The target is a putative NTP-binding protein from Methylophaga that contains a STAS domain. The binding site is a largely hydrophobic helical surface, bordered by loops and polar side chains.

Target sequence: MTVSLDDATQRLIVSDVLTFETVAQNLAQSEPLIAELTTINVDLENVEHSDSAGLALLIQWLRMAKQQDKAIYFSNLPTQMQAMAKASGLETLLPQESL

The starting design is a 94-residue minibinder that meets this surface with its first and third helices.

Starting binder sequence: SEEEEEIAAEFDKELRKFFAEMAKVAEKSNDDPDPPKEEELKEIQEKAEKMIKKLLKKVKKKFEGDPKKLEKMAKLMAEIFVKLAEAFIDLLLN

All structures and effects on binding here come from computer prediction, not measurement. Each candidate makes one substitution in the binder and is compared with the best design so far.

## Valine at position 26

Does Ala26Val leave the binder binding better or worse? Better, the prediction says, and it is carried forward. Ala26, in the first helix, has no stable target contact, whereas valine reaches the target's Leu93. This hydrophobic contact probably outweighs the binder's Leu91 losing touch with target Arg63 and Lys66.

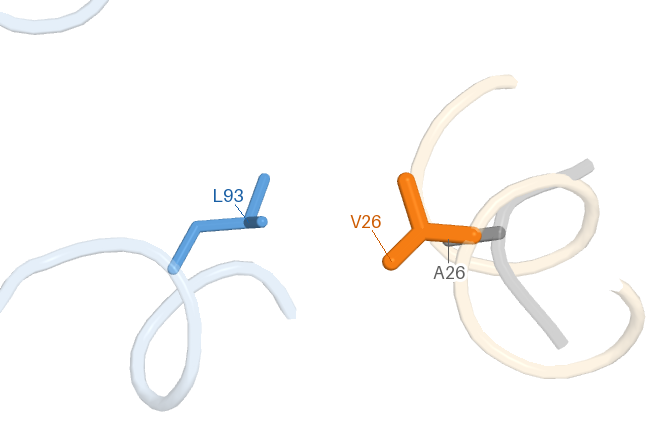
Ala26Val beside target Leu93, with the old side chain gray, the new one orange and target residues blue. Only one of the repeated predictions is pictured each time, with dashes for its possible hydrogen bonds; the description keeps to bonds found in a majority of the models.

## Arginine at position 87

Does Ala87Arg raise, lower or preserve binding? It sharply lowers predicted binding and is dropped. Ala87, in the third helix, rests against the target's Arg63. The arginine version cannot be placed reliably, so its contacts are unknown, but a long side chain may simply not fit here.

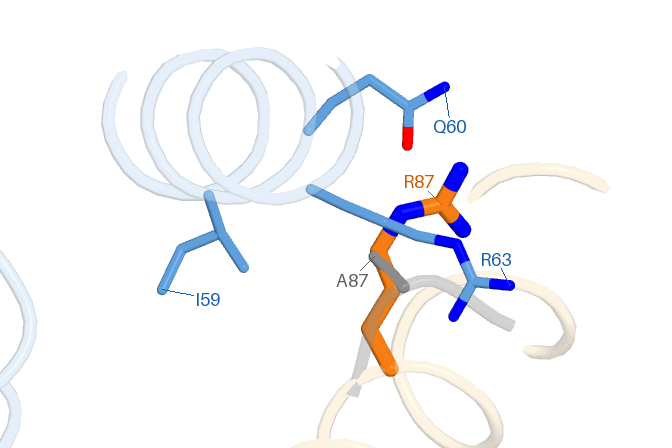
Ala87Arg with target Ile59, Gln60 and Arg63.

## Isoleucine at position 12

How does Asp12Ile alter recognition of the target? Predicted recognition worsens greatly, and no dependable binding arrangement emerges. Asp12, in the first helix, hydrogen-bonds with the target's Ser52, including its backbone. Isoleucine's side chain cannot form such bonds, which seem to matter more than relieving the like-charge pairing with target Asp51.

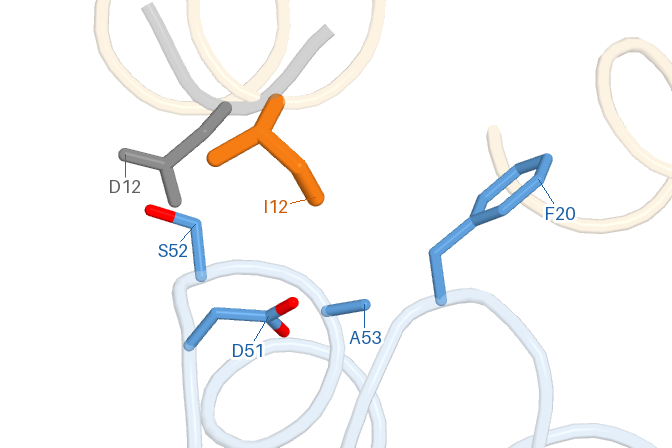
Asp12Ile with target Phe20, Asp51, Ser52 and Ala53.

## Leucine at position 11

Does the Phe11Leu version have improved binding? No, predicted binding declines, so Phe11 stays. Both side chains reach from the first helix to the target's Phe20. With leucine, however, the binder's Ala8 and Met73 lose that ring, and its Leu76 loses target Glu21. The larger aromatic side chain may hold this cluster together.

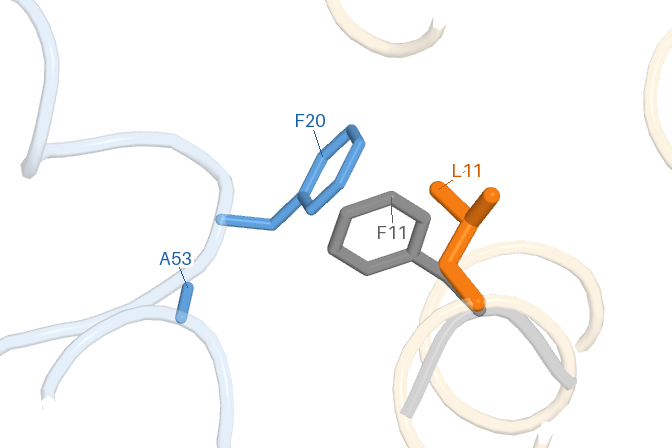
Phe11Leu with target Phe20 and Ala53.

## Glutamine at position 86

Is it true that Glu86Gln costs the binder some binding? No, predicted binding is about the same, and the substitution is not kept. Glu86, in the third helix, forms a salt bridge with the target's Arg63, which neutral glutamine only grazes. The bridge appears dispensable, perhaps because the binder's Asp90 also pairs with that arginine.

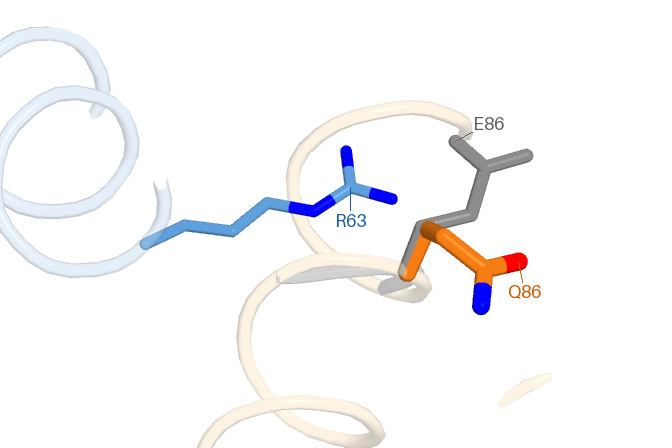
Glu86Gln with target Arg63.

## Tryptophan at position 87

With Ala87Trp swapped in, does the binder hold on any differently? Yes, its predicted hold is far weaker, so alanine stays. Tryptophan extends beyond target Arg63 to Ile59 and Leu93, but the binder's Ala23 and Val26 lose target Leu90 and Leu93, respectively. The bulky ring probably wedges the binder out of position.

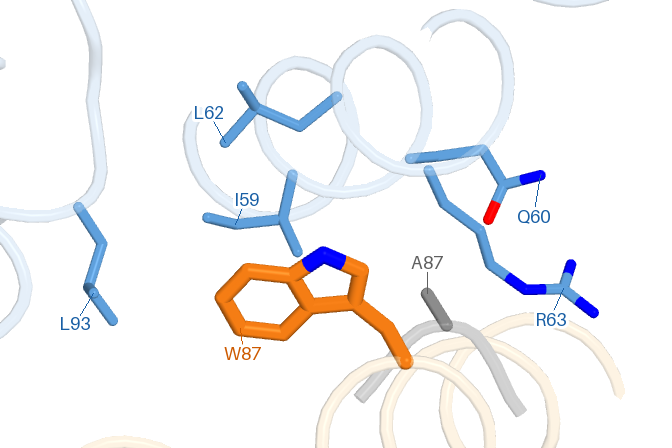
Ala87Trp with target Ile59, Gln60, Leu62, Arg63 and Leu93.

## Aspartate at position 87

Does Ala87Asp make for better or worse binding? Far worse, by prediction, and it is discarded. Aspartate adds a salt bridge to target Arg63 and touches Ile59 and Gln60. Meanwhile, the binder's Lys83 loses its backbone hydrogen bond with target Gln60, and its Ala23 loses target Leu90. Even a complementary charge apparently cannot offset crowding here.

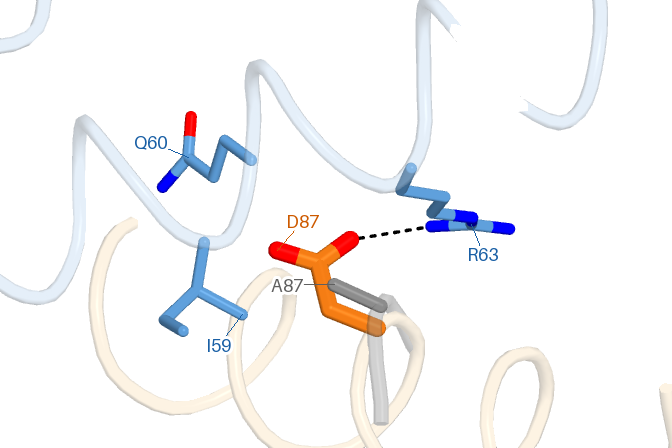
Ala87Asp with target Ile59, Gln60 and Arg63.

## Glutamine at position 79

Is binding raised, lowered or preserved by Glu79Gln? It is roughly preserved in the prediction, and Glu79 stays. This third-helix glutamate only brushes the target's Ala24, and glutamine makes no lasting contact. The charge probably contributes little at the edge of the interface.

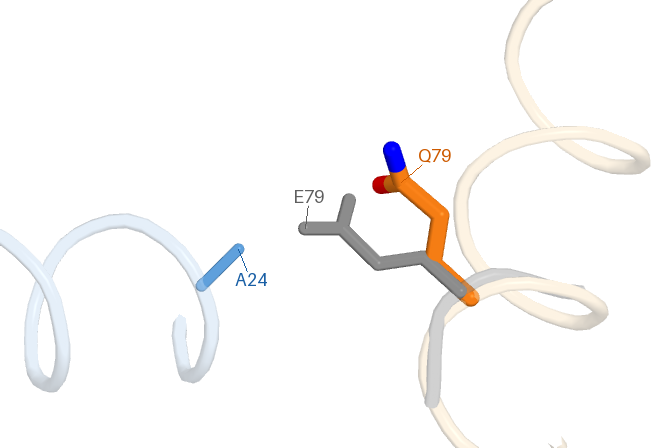
Glu79Gln with target Ala24.

## Leucine at position 87

What does Ala87Leu do to recognition? Predicted recognition becomes much worse, and leucine is rejected. Alanine's contact with target Arg63 gives way to a complex that cannot be modelled with confidence. Since positive, negative, aromatic and aliphatic replacements all fare badly, size is the likeliest shared problem.

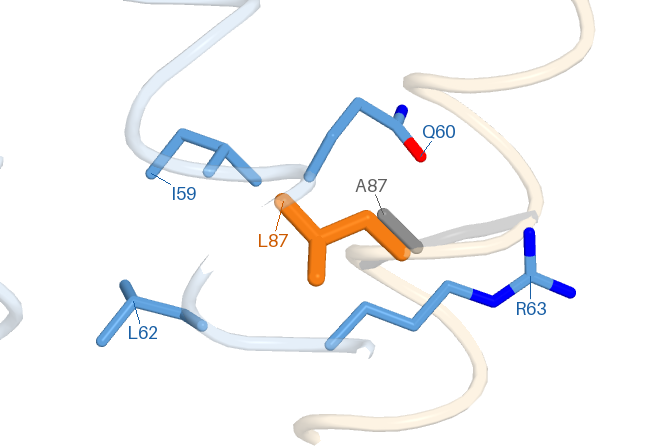
Ala87Leu laid onto the earlier design's pose, with target Ile59, Gln60, Leu62 and Arg63.

## Tryptophan at position 73

Has binding improved in the Met73Trp version? No, predicted binding is on a par, so Met73 stays. This third-helix position trades target Phe20 for Glu21, which also gains a salt bridge from the binder's Lys72. The binder's Leu15 picks up Phe20 as its Ala8 and Met77 let go, and its Asp12 loses a backbone hydrogen bond to target Ser52. Gains and losses seem to cancel.

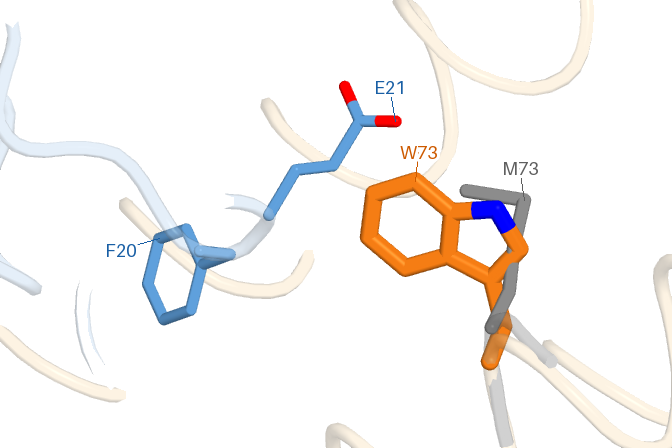
Met73Trp with target Phe20 and Glu21.

## Leucine at position 88

Would Phe88Leu cost the binder some binding? Yes, a loss is predicted, and Phe88 is retained. From the third helix, phenylalanine presses against the target's Ile59 and Leu90, which leucine scarcely reaches. The binder's Ala23 and Val26 also lose target Leu90 and Leu93, suggesting that the ring supports this whole hydrophobic patch.

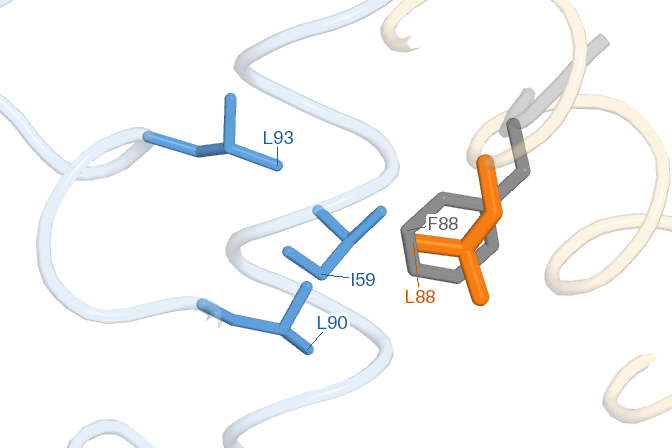
Phe88Leu with target Ile59, Leu90 and Leu93.

## Leucine at position 80

Does the binder grip differently with Ile80Leu? Yes, its predicted grip weakens, so Ile80 stays. In the third helix, isoleucine lies against the target's Phe20 and Val23, while leucine meets Ala56 instead. The two are the same size and similarly hydrophobic, so the position of the branch probably decides the fit.

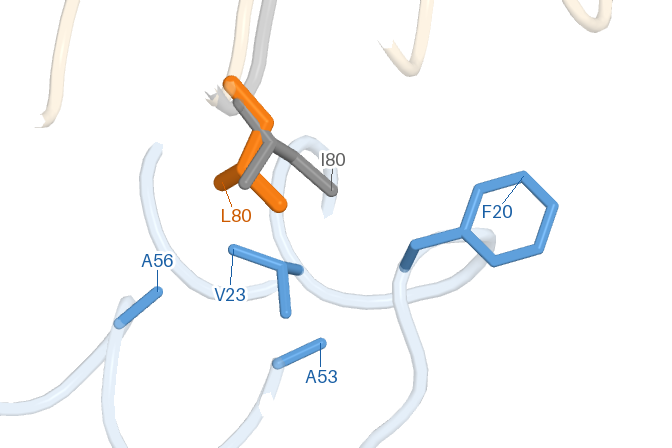
Ile80Leu with target Phe20, Val23, Ala53 and Ala56.

## Glutamate at position 90

Is the binder better or worse off with Asp90Glu? Neither: predicted binding is about equal, and Asp90 stays. Both acids, late in the third helix, lean on the target's Arg63 and form a salt bridge with it. A backbone hydrogen bond with target Lys66 gives way to a hydrogen bond with Gln67, and the binder's Leu91 loses target Leu62. This spot seems to accommodate either length.

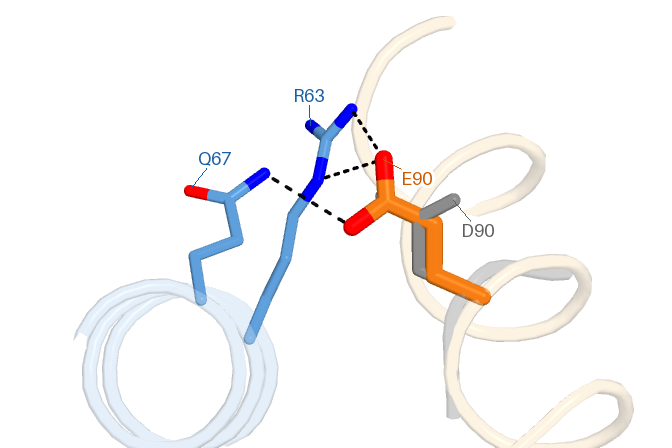
Asp90Glu with target Arg63 and Gln67.

## Tryptophan at position 19

Does Phe19Trp strengthen, weaken or preserve binding? It greatly weakens predicted binding and is dropped. Phe19, in the first helix, touches the target's Ser52, Leu55, Ala56 and Leu90. Tryptophan keeps these and adds Ser88, but the binder's Ala23 loses target Leu90 and its Phe88 loses target Ile59. The bigger ring likely overfills the space and displaces its neighbours.

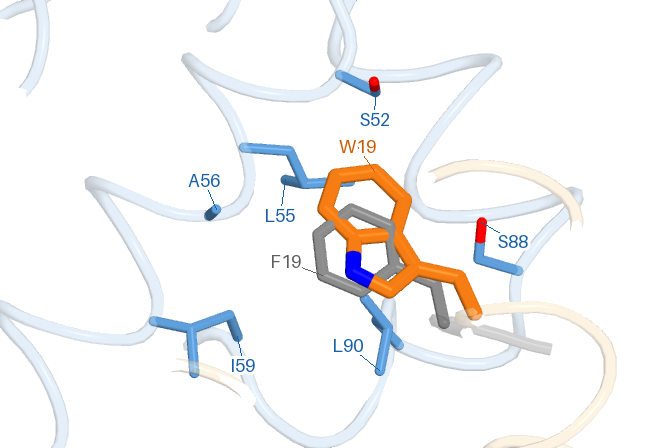
Phe19Trp with target Ser52, Leu55, Ala56, Ile59, Ser88 and Leu90.

## Glutamine at position 94

How does Asn94Gln affect recognition? Predicted recognition is essentially unchanged, so Asn94 stays. Either amide rests against the target's Lys66 from the loop at the binder's end, where there is presumably room for the extra length.

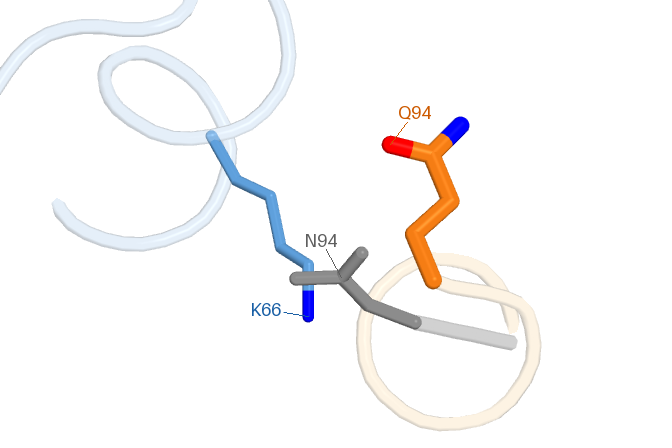
Asn94Gln with target Lys66.

## Leucine at position 19

Does the Phe19Leu version show improved binding? Yes, predicted binding improves, and this becomes the best design so far. Leucine keeps the target's Leu55 and Leu90 while giving up Ser52 and Ala56. Lost contacts do not themselves explain a gain, but together with the tryptophan result they suggest a tight space that suits a smaller hydrophobic side chain.

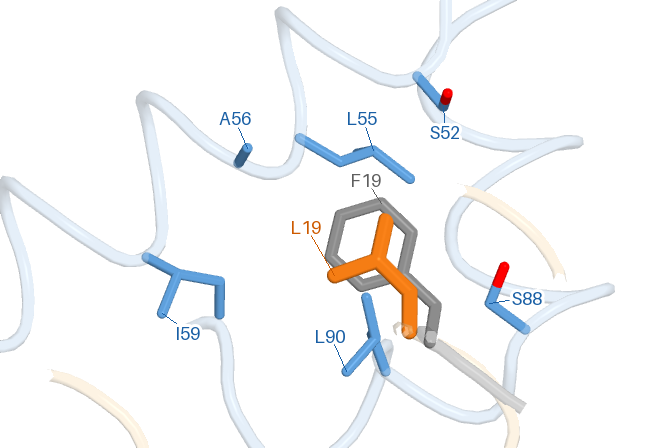
Phe19Leu with target Ser52, Leu55, Ala56, Ile59, Ser88 and Leu90.

## Lysine at position 20

Is it true that Ala20Lys sacrifices some binding? No, predicted binding is about level, and the substitution is not adopted. Ala20, in the first helix, just skims the target's Ser88. Lysine makes fuller contact with it but forms no salt bridge, which may be why it adds little.

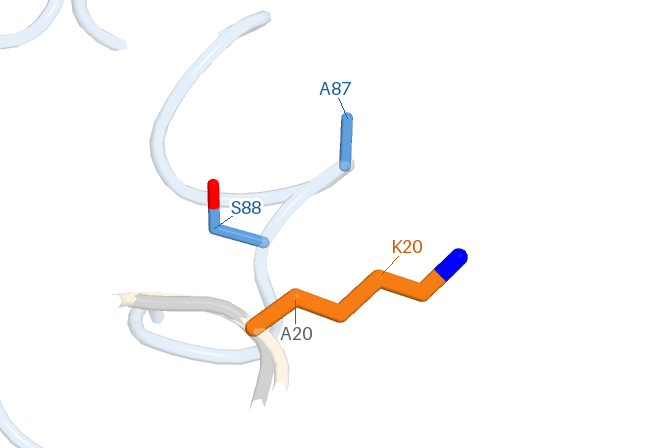
Ala20Lys with target Ala87 and Ser88.

## What the target wants

The best design overall is Ala26Val + Phe19Leu, which is predicted to bind better than the start, with a confidently modelled interface.

Final binder sequence: SEEEEEIAAEFDKELRKFLAEMAKVVEKSNDDPDPPKEEELKEIQEKAEKMIKKLLKKVKKKFEGDPKKLEKMAKLMAEIFVKLAEAFIDLLLN

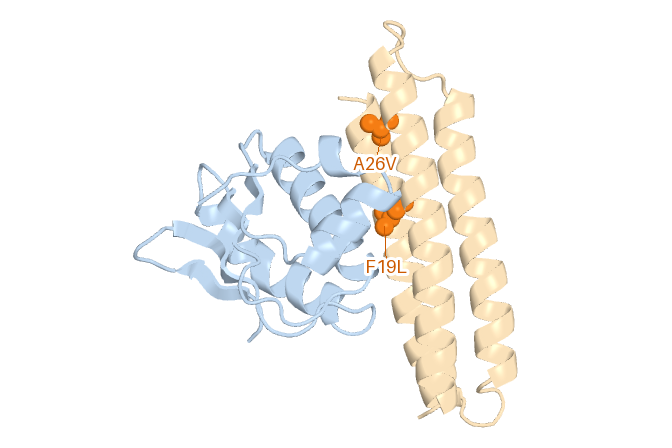
The whole final complex, with the target pale blue, the binder pale orange and the side chains that differ from the start as orange spheres.

The predictions favor closely fitted hydrophobic side chains in two regions. Around target Phe20, they prefer the binder's aromatic Phe11 and beta-branched Ile80 to leucine. Across target Leu55, Ile59, Leu90 and Leu93, they favor a compact leucine at binder position 19, valine at 26 and a full phenylalanine ring at 88.

They also favor keeping the binder's Asp12 for hydrogen bonding to target Ser52, and a small alanine at binder position 87, opposite target Arg63. Binder positions 20, 73, 79, 86, 90 and 94 tolerate the substitutions tried, without clear gain. What the predictions argue against is extra bulk at 19 or 87, a hydrophobic replacement at 12, and new contacts that come at the expense of the surrounding fit.